Researcher: The target is the DUF6438 domain-containing protein from a Flavobacteriales bacterium, and the chain here may be one domain of it. The binder is a minibinder of 65 residues.
Target sequence: MNKLFLILFSILLSCGLTKKANTSEIEFIISLQRTACFGTCPIYKIEIFSDGSGIYTGTRFVENIGITKFSLSETQLNLILTKAEAIGFTSMKEEYSEPISDLPTTFIQIKDKRIRDYTGAPKTLKNLENLIDQLYQKAIKQ
Starting binder: SPKEEEIRENIETIIIITLNIIHNTRILTEMIKKGKSKEDIEEAILVILIDLIMLKIVIKDLLNQ

Co-folded model of the target and the binder:
């Protein structure tokens, strides 16, 4: 391989790697999923990305079936993240479960921590889940 | 305008947090009347205190617009 090819290849790798690393990675960071119960529990999922963009997926027993896009402001996104930190989300159990049937399970994930919330979770976790609900519901109505 | 939209969203967020504080204060009052444990009452107070911090953050953001 001649020296000109090696020089051109090195320049392209350096420029591409540097620019790509700094520019536009939008990452998944928050999800809330409500699952079935033996009754008419709403079944849906909320996914929120690092730029505040969000996806609502309604499956059953909800007003909106299917996929709806929404957006949270930077302030609203930071409220979720700051509240999660304040309640010690990362130090909570990965599962809250008692041997009870007929209740829906909620999955909540923030960054790399996922919690299966069935029963017995702290009130602070429920409060975080409710904030996410309130913010997406406001956002999809606009 | 985008700035007016952001201000409206912050005001609406303040309203949401304020209504949550009111609701959770009513829950705390009922827990005290029912004689719930100190640990349960402390956790309910923590929920309210965290929401007060959230309210302060949104008010700061609103004032900086």
């Amino acid at each position: 391989m001649n020296k000109l090819f090696l020089i051109l290849f090195s320049i392209l790798l350096s420029c591409g790697l540097t620019k790509k690393a700094n520019t536009s990675e939008i990452e998944f960071i928050i999800s809330l999923q409500r699952t079935a119960c033996f009754g008419t529990c709403p079944i849906y999922k909320i996914e929120i990305f690092s730029d505040g963009s969000g996806i609502y997926t309604g499956t059953r027993f909800v007003e909106n079936i299917g996929i709806t896009k929404f957006s949270l402001s930077e302030t609203q996104l930071n409220l979720i993240l700051t509240k999660a930190e304040a309640i010690g989300f990362t130090s909570m159990k990965e599962e809250y479960s008692e041997p009870i049937s007929d209740l829906p399970t909620t999955f909540i994930q923030i960054k790399d921590k996922r919690i299966r919330d069935y029963t017995g979770a702290p009130k602070t976790l429920k409060n975080l889940e409710n904030l996410i609900d309130q913010l997406y519901q406001k956002a999809i109505k606009q | 305008s985008p700035k007016e939209e952001e201000i409206r969203e912050n005001i609406e967020t303040i309203i949401i947090i304020t209504l949550n504080i009111i609701h959770n204060t009513r829950i705390l009052t009922e827990m005290i009347k029912k004689g719930k444990s100190k640990e349960d009452i402390e956790e309910a107070i923590l929920v309210i205190l965290i929401d007060l911090i959230m309210l302060k953050i949104v008010i700061k953001d609103l004032l900086n617009q």
What does the site look like?

Modeller: It is mostly two helical stretches of the target, T75 to I87 and K123 to K138, with S73, P122 and Q142 in loops at the edges. It mixes greasy side chains (L79, I87, L131, L135) with lysines (K83, K123, K138) and polar groups such as Q76, N127 and Q134. The binder lays two helices on it. On helix 1, binder E12 pairs with target K138, I16 rests on Q134 and K138, and N20 hydrogen-bonds to Q134. On helix 2, binder V47 sits against K123, T124 and N127, I50 against K83, A86 and I87, and M54 against L79, T82 and K83, while D51 forms a salt bridge with K83. All of this, contacts and effects alike, comes from predicted structures scored at the interface; nothing here is measured.

Researcher: Then the starting design is the first incumbent. Take I17P, in the middle of helix 1.

Modeller: The predicted effect is negative, and the incumbent stays. Binder I17 makes only slight contact with target L79, so little direct contact is at stake. With P17, the model no longer settles on a trustworthy placement of the binder. The likely reason is that proline fits poorly inside a helix, so the swap may disturb the helix that carries E12, I16 and N20.

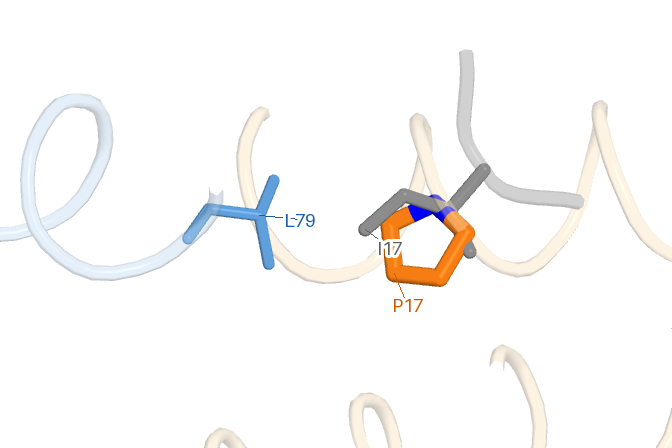
I17P beside target L79, with the old side chain in gray, the new one in orange and the target's residue in blue. In every panel, a dashed line is a polar contact in that particular model; only those that persist from model to model count as bonds in the text.

Researcher: Next is a double mutant on helix 2, D51H + M54L.

Modeller: For the pair, the predicted effect is negative, so neither swap is kept. Binder D51 holds a salt bridge with target K83, and M54 lies against L79, T82 and K83. Neither new side chain gets a dependable position. Histidine lacks aspartate's full negative charge, which may weaken the pairing with K83, but this mutant alone can't divide the blame between its swaps.

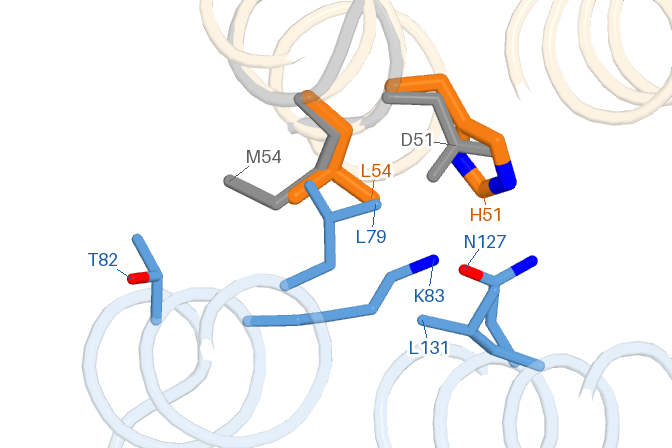
D51H + M54L, laid onto the earlier design's pose, with target residues L79, T82, K83, N127 and L131.

Researcher: So what does D51H do by itself?

Modeller: Its predicted effect is negative too, and the incumbent stands. The salt bridge from binder D51 to target K83 has no reliable replacement, because the complex with H51 isn't confidently placed. The loss of negative charge opposite a lysine is the probable cause. Since this swap is enough for a loss, M54L need not be at fault in the double mutant.

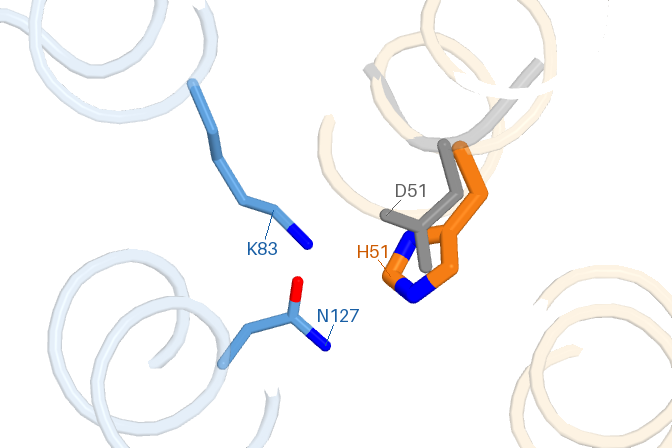
D51H alone, laid onto the earlier design's pose, with target residues K83 and N127.

Researcher: Back to helix 1 for E12R + I16S.

Modeller: The predicted effect is strongly negative, and both swaps are dropped. In the incumbent, binder E12 packs against target K138, forms a salt bridge with it and hydrogen-bonds to Q142; I16 packs on Q134 and K138. The mutant yields no binding mode worth trusting. R12 would set positive charge near a lysine, and S16 is smaller and more polar than isoleucine. Either could hurt, and the pair doesn't say which matters more.

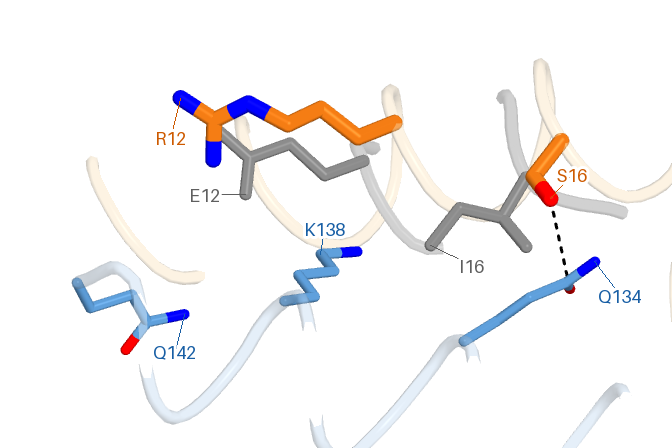
E12R + I16S, with target residues Q134, K138 and Q142.

Researcher: Now E6K + V47D, one swap on each helix.

Modeller: Here the predicted effect is positive, and both swaps carry forward into a new incumbent. Residue 6 of the binder has no lasting contact with the target before or after. At 47, valine packs on target K123, T124 and N127; D47 keeps T124 and N127, adds a hydrogen bond to N127 and forms a salt bridge with K83. Some packing goes elsewhere: binder M31 leaves K123, L46 leaves T124 and M54 leaves T82. The new charge pairing probably outweighs that. The contacts point to V47D, though E6K was never separated from it.

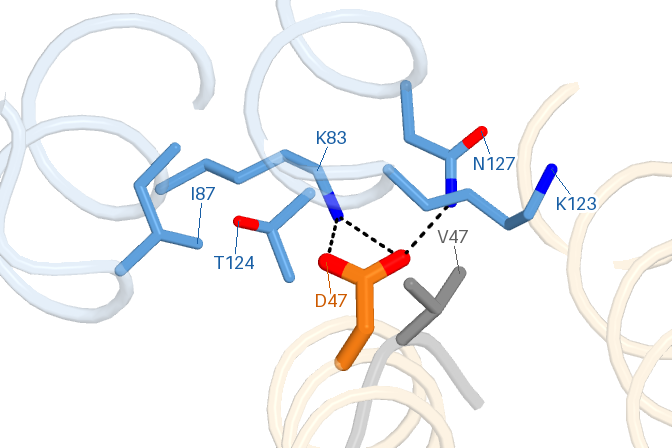
V47D, with target residues K83, I87, K123, T124 and N127.

Researcher: With aspartate now at 47, what about D47K?

Modeller: The predicted effect is strongly negative, and D47 stays. Its salt bridge with target K83 and its contacts with T124 and N127 have no dependable counterpart in the mutant, whose pose is uncertain. Lysine reverses the charge, so it would probably repel K83 where aspartate attracts it.

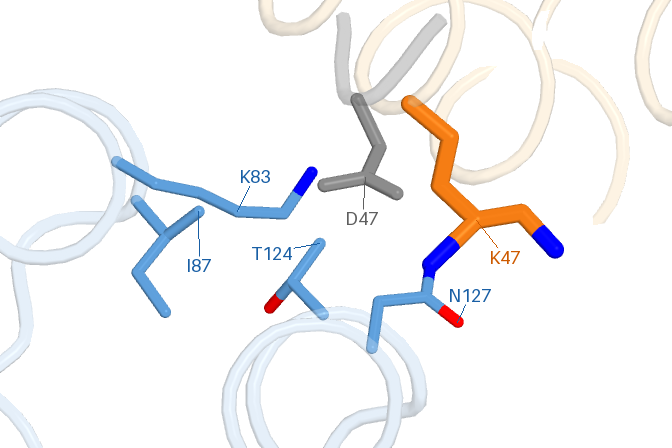
D47K, with target residues K83, I87, T124 and N127.

Researcher: And I16L + I17A, neighbours on helix 1?

Modeller: A large negative effect is predicted, so both isoleucines remain. Binder I16 packs on target Q134 and K138, while I17 only grazes L79. Neither replacement can be placed with confidence. Alanine is much smaller than isoleucine, and lost bulk at 17 may contribute; leucine is close to isoleucine in size and greasiness. Even so, the mutant doesn't isolate either swap.

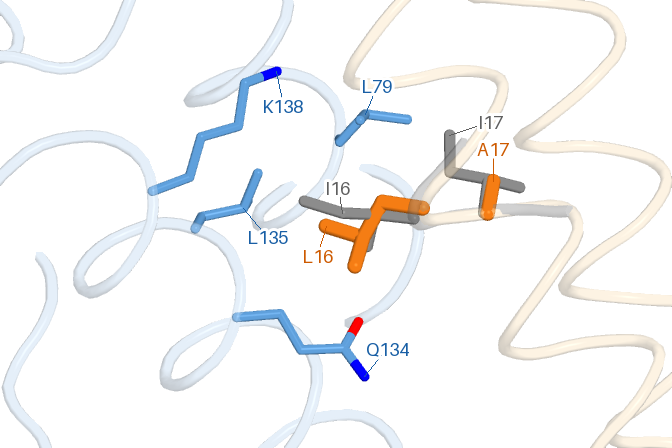
I16L + I17A, with target residues L79, Q134, L135 and K138.

Researcher: Does D51H fare differently now that D47 is in place?

Modeller: No, the predicted effect is negative again, and this time large. The incumbent has two binder aspartates, D47 and D51, each in a salt bridge with target K83. With H51 the pose becomes unreliable, even though D47 is still in the sequence. The inference is that one acid doesn't make up for losing the other. D51 is retained.

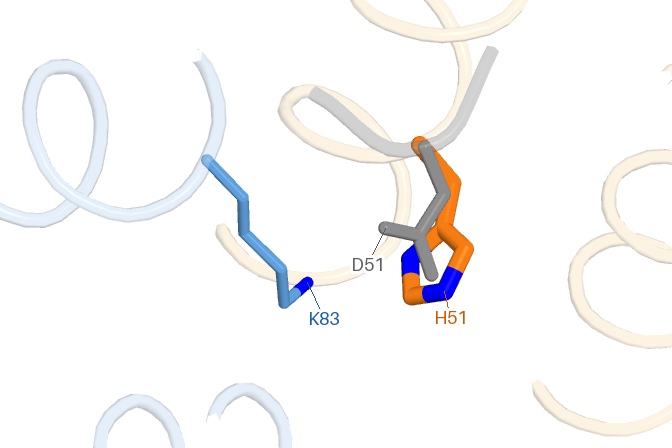
D51H in the later incumbent, with target residue K83.

Researcher: Consider N20H + I50F, one on each helix.

Modeller: The predicted effect is strongly negative, and the incumbent is unchanged. Binder N20 hydrogen-bonds to target Q134, and I50 packs on K83, A86 and I87. The model finds no convincing arrangement for the mutant. Phenylalanine is bulkier than isoleucine and may not fit the space beside A86 and I87, but N20H could equally contribute.

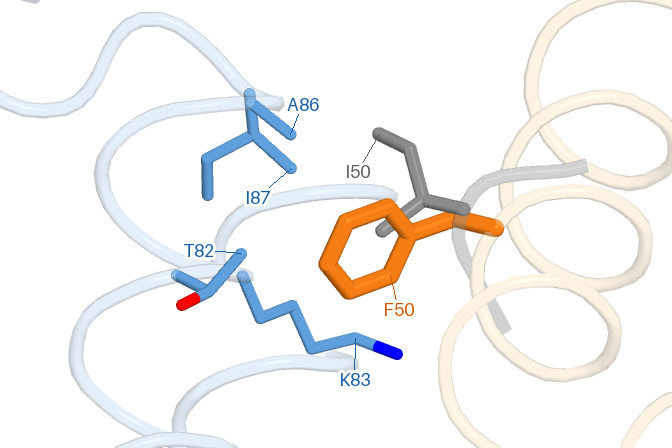
I50F, from the mutant N20H + I50F, with target residues T82, K83, A86 and I87.

Researcher: I16Q is a single swap on helix 1. What happens?

Modeller: The predicted effect is negative by a wide margin, so I16 stays. It packs on target Q134 and K138, and the mutant offers no credible pose to compare. Glutamine is long enough to reach the surface but polar, so the likely cost is the loss of a greasy side chain.

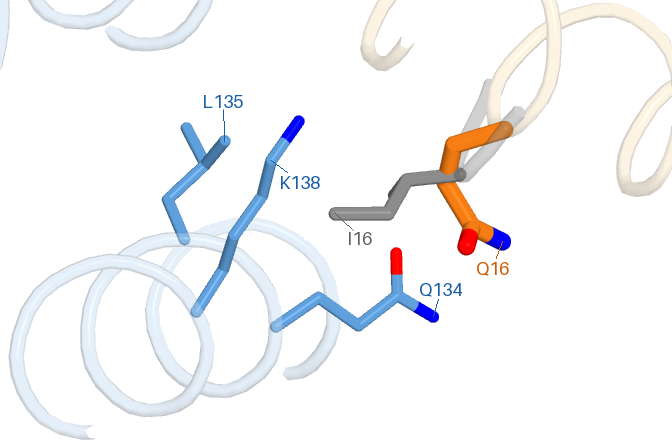
I16Q, with target residues Q134, L135 and K138.

Researcher: L46P, on helix 2?

Modeller: Predicted effect: strongly negative, with L46 retained. In this incumbent, binder L46 has no lasting contact with the target, so a lost contact of its own can't explain the result. Proline tends to break or kink a helix, and this one carries D47, I50, D51 and M54. Disturbing their support is the probable cause, though the uncertain pose can't show it.

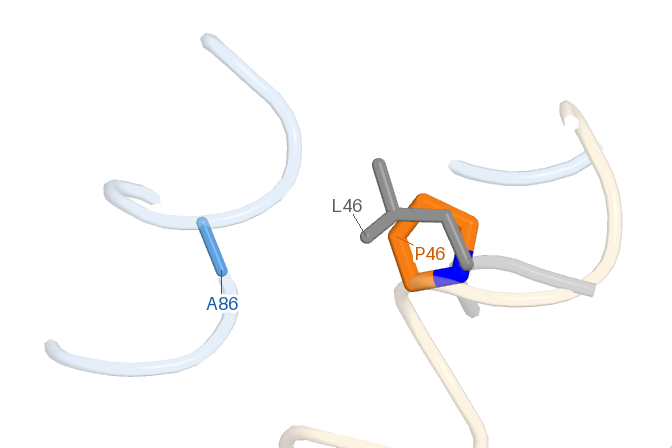
L46P, with target residue A86.

Researcher: N24S looks milder, a small polar residue for another on helix 1.

Modeller: Yet the predicted effect is strongly negative, and N24 is kept. Binder N24 has only a marginal contact with target N127, and S24 comes without a settled pose. The contacts don't explain a loss this large.

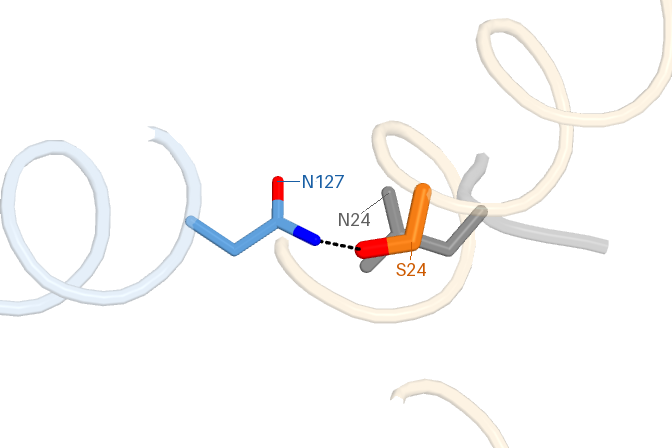
N24S, with target residue N127.

Researcher: Return to position 16 with I16M.

Modeller: The predicted effect is positive, and M16 joins the incumbent. Isoleucine packs on target Q134 and K138; methionine keeps Q134 and trades K138 for L135. Around it, binder E9 gains hydrogen bonds to target S73 and Q76, while E12 loses its packing on K138 and T13 its hydrogen bond to Q76. Methionine is greasy and flexible, which probably helps it lie against L135.

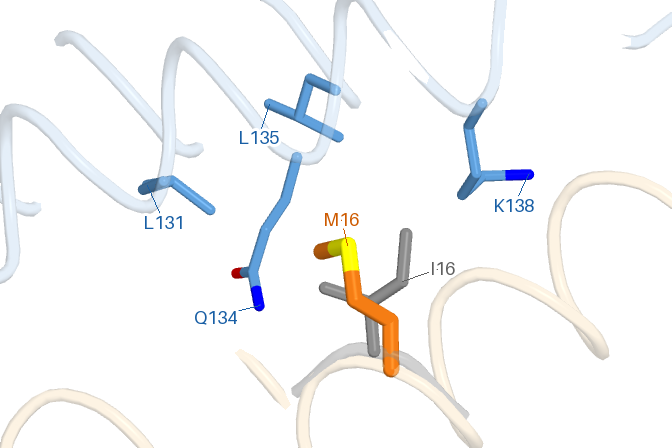
I16M, with target residues L131, Q134, L135 and K138.

Researcher: What about an aromatic at 47, D47Y?

Modeller: The predicted effect is strongly negative, and aspartate stays. D47 pairs with target K83, packs on T124 and N127, and hydrogen-bonds to N127. Y47 gives no dependable pose. Tyrosine is large and normally uncharged, so it can't replace the salt bridge, which fits the earlier failure of lysine here.

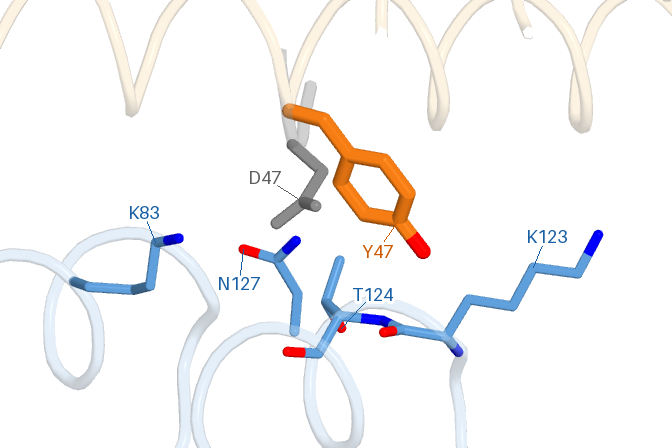
D47Y, with target residues K83, K123, T124 and N127.

Researcher: M54L appeared earlier beside D51H. Alone, on this incumbent?

Modeller: Now the predicted effect is strongly positive, and L54 is carried forward. Methionine packs on target L79, K83 and L131; leucine holds L79 and K83 and exchanges L131 for T82. Binder E9 gives up its packing on Q76. Leucine is compact and greasy, which may suit the spot, but so modest an exchange of contacts doesn't account for the size of the gain.

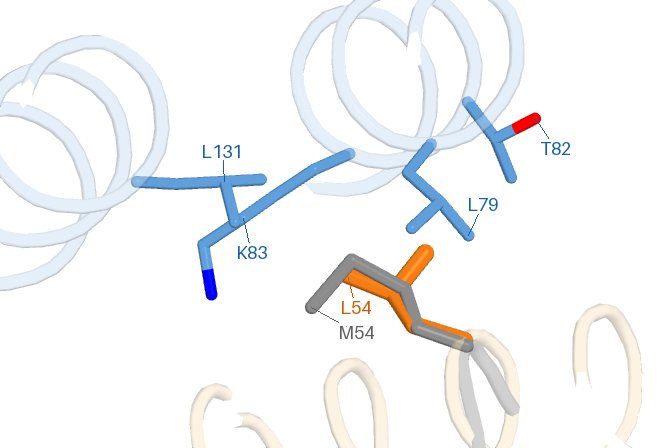
M54L alone, with target residues L79, T82, K83 and L131.

Researcher: Would leucine also serve at 16, as M16L?

Modeller: The predicted effect is neutral, and the incumbent keeps M16. Leucine still packs on target Q134 but loses L135. Elsewhere, binder E9 regains packing on Q76 and E12 on K138, which may offset that loss. Both side chains are greasy and similar in size, so a near tie is reasonable.

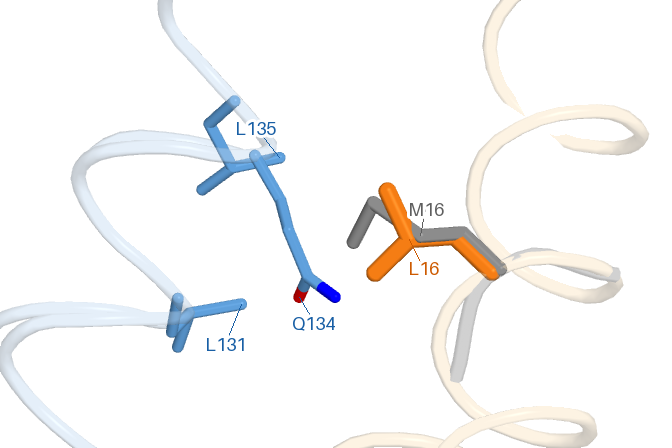
M16L, with target residues L131, Q134 and L135.

Researcher: Two polar swaps on helix 1 next, E12N + N20Q.

Modeller: The predicted effect is negative, and neither is kept. N12 loses the salt bridge to target K138 and only brushes it, while Q20 retains the hydrogen bond to Q134. Binder E9 gains packing on Q76. The contacts point to asparagine's missing charge at 12, though the swaps weren't tested apart.

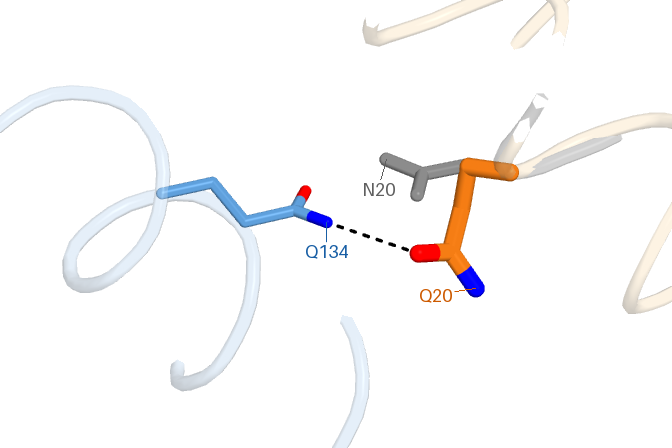
N20Q, from the mutant E12N + N20Q, with target residue Q134.

Researcher: And N20A?

Modeller: That is also negative in prediction, so N20 stays. Alanine can't make the side-chain hydrogen bond to target Q134, and it has no lasting contact of its own. Binder E9 gains packing on Q76 and E12 on K138, but this apparently doesn't compensate for the lost polar contact.

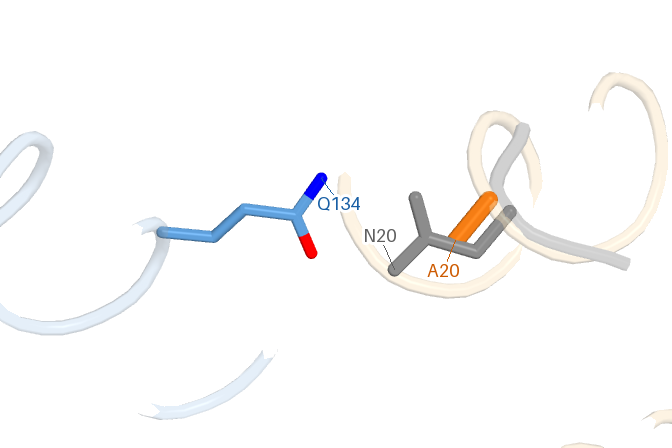
N20A, with target residue Q134.

Researcher: Then T13Q + L54Y, across both helices.

Modeller: The predicted effect is strongly negative, and the incumbent holds. Binder T13 lightly touches target Q76, L79 and K138; L54 packs on L79, T82 and K83. Neither new residue is confidently placed. Tyrosine is bulkier and more polar than leucine, so it may fit poorly at 54, but T13Q could share the blame.

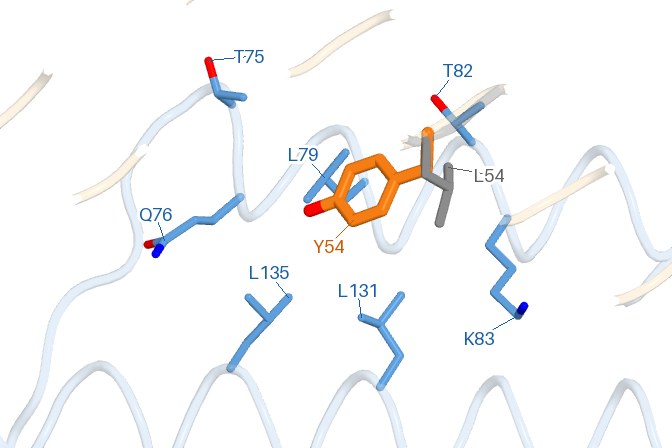
L54Y, from the mutant T13Q + L54Y, laid onto the earlier design's pose, with target residues T75, Q76, L79, T82, K83, L131 and L135.

Researcher: That is the last mutant. Which design finishes best?

Modeller: The incumbent with E6K, V47D, I16M and M54L, whose predicted effect against the start is strongly positive. Its interface is confidently modelled, but whether it really binds is unknown.
Final binder: SPKEEKIRENIETIIMITLNIIHNTRILTEMIKKGKSKEDIEEAILDILIDLILLKIVIKDLLNQ

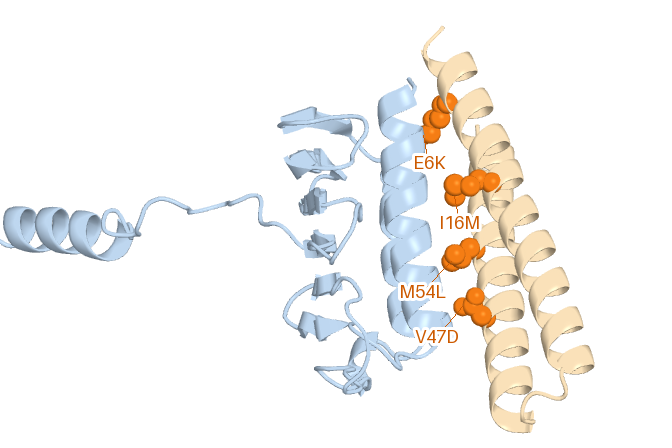
The whole final complex, with the target in pale blue, the binder in pale orange and the side chains that differ from the start as orange spheres.

Researcher: So what does this target want from a binder?

Modeller: The predictions favor acids facing the target's lysines. On helix 2, binder D47 and D51 both pair with K83: lysine and tyrosine fail at 47, and histidine fails at 51 every time. On helix 1, E12 pairs with K138, and both mutants that remove its charge do worse, though each carries a second swap.

Between the charges, the predictions favor greasy side chains of moderate size. Position 16 wants methionine or leucine near Q134 and L135, and glutamine fails there. Position 54 favors leucine against L79, T82 and K83. I50 suits the patch by A86 and I87. Aromatics at 50 and 54 appear only in failed double mutants, so the case against them is suggestive, not settled.

N20 is best left to hydrogen-bond with Q134: alanine loses that contact and ranks lower, while glutamine keeps it but was tested only beside E12N. E9, reaching S73 and Q76, and D61, reaching T75, add polar contacts at the edge, though neither was varied. Finally, avoid proline within either helix, even where the residue barely meets the target, and treat N24 with caution, since its swap to serine fails for reasons the contacts don't reveal.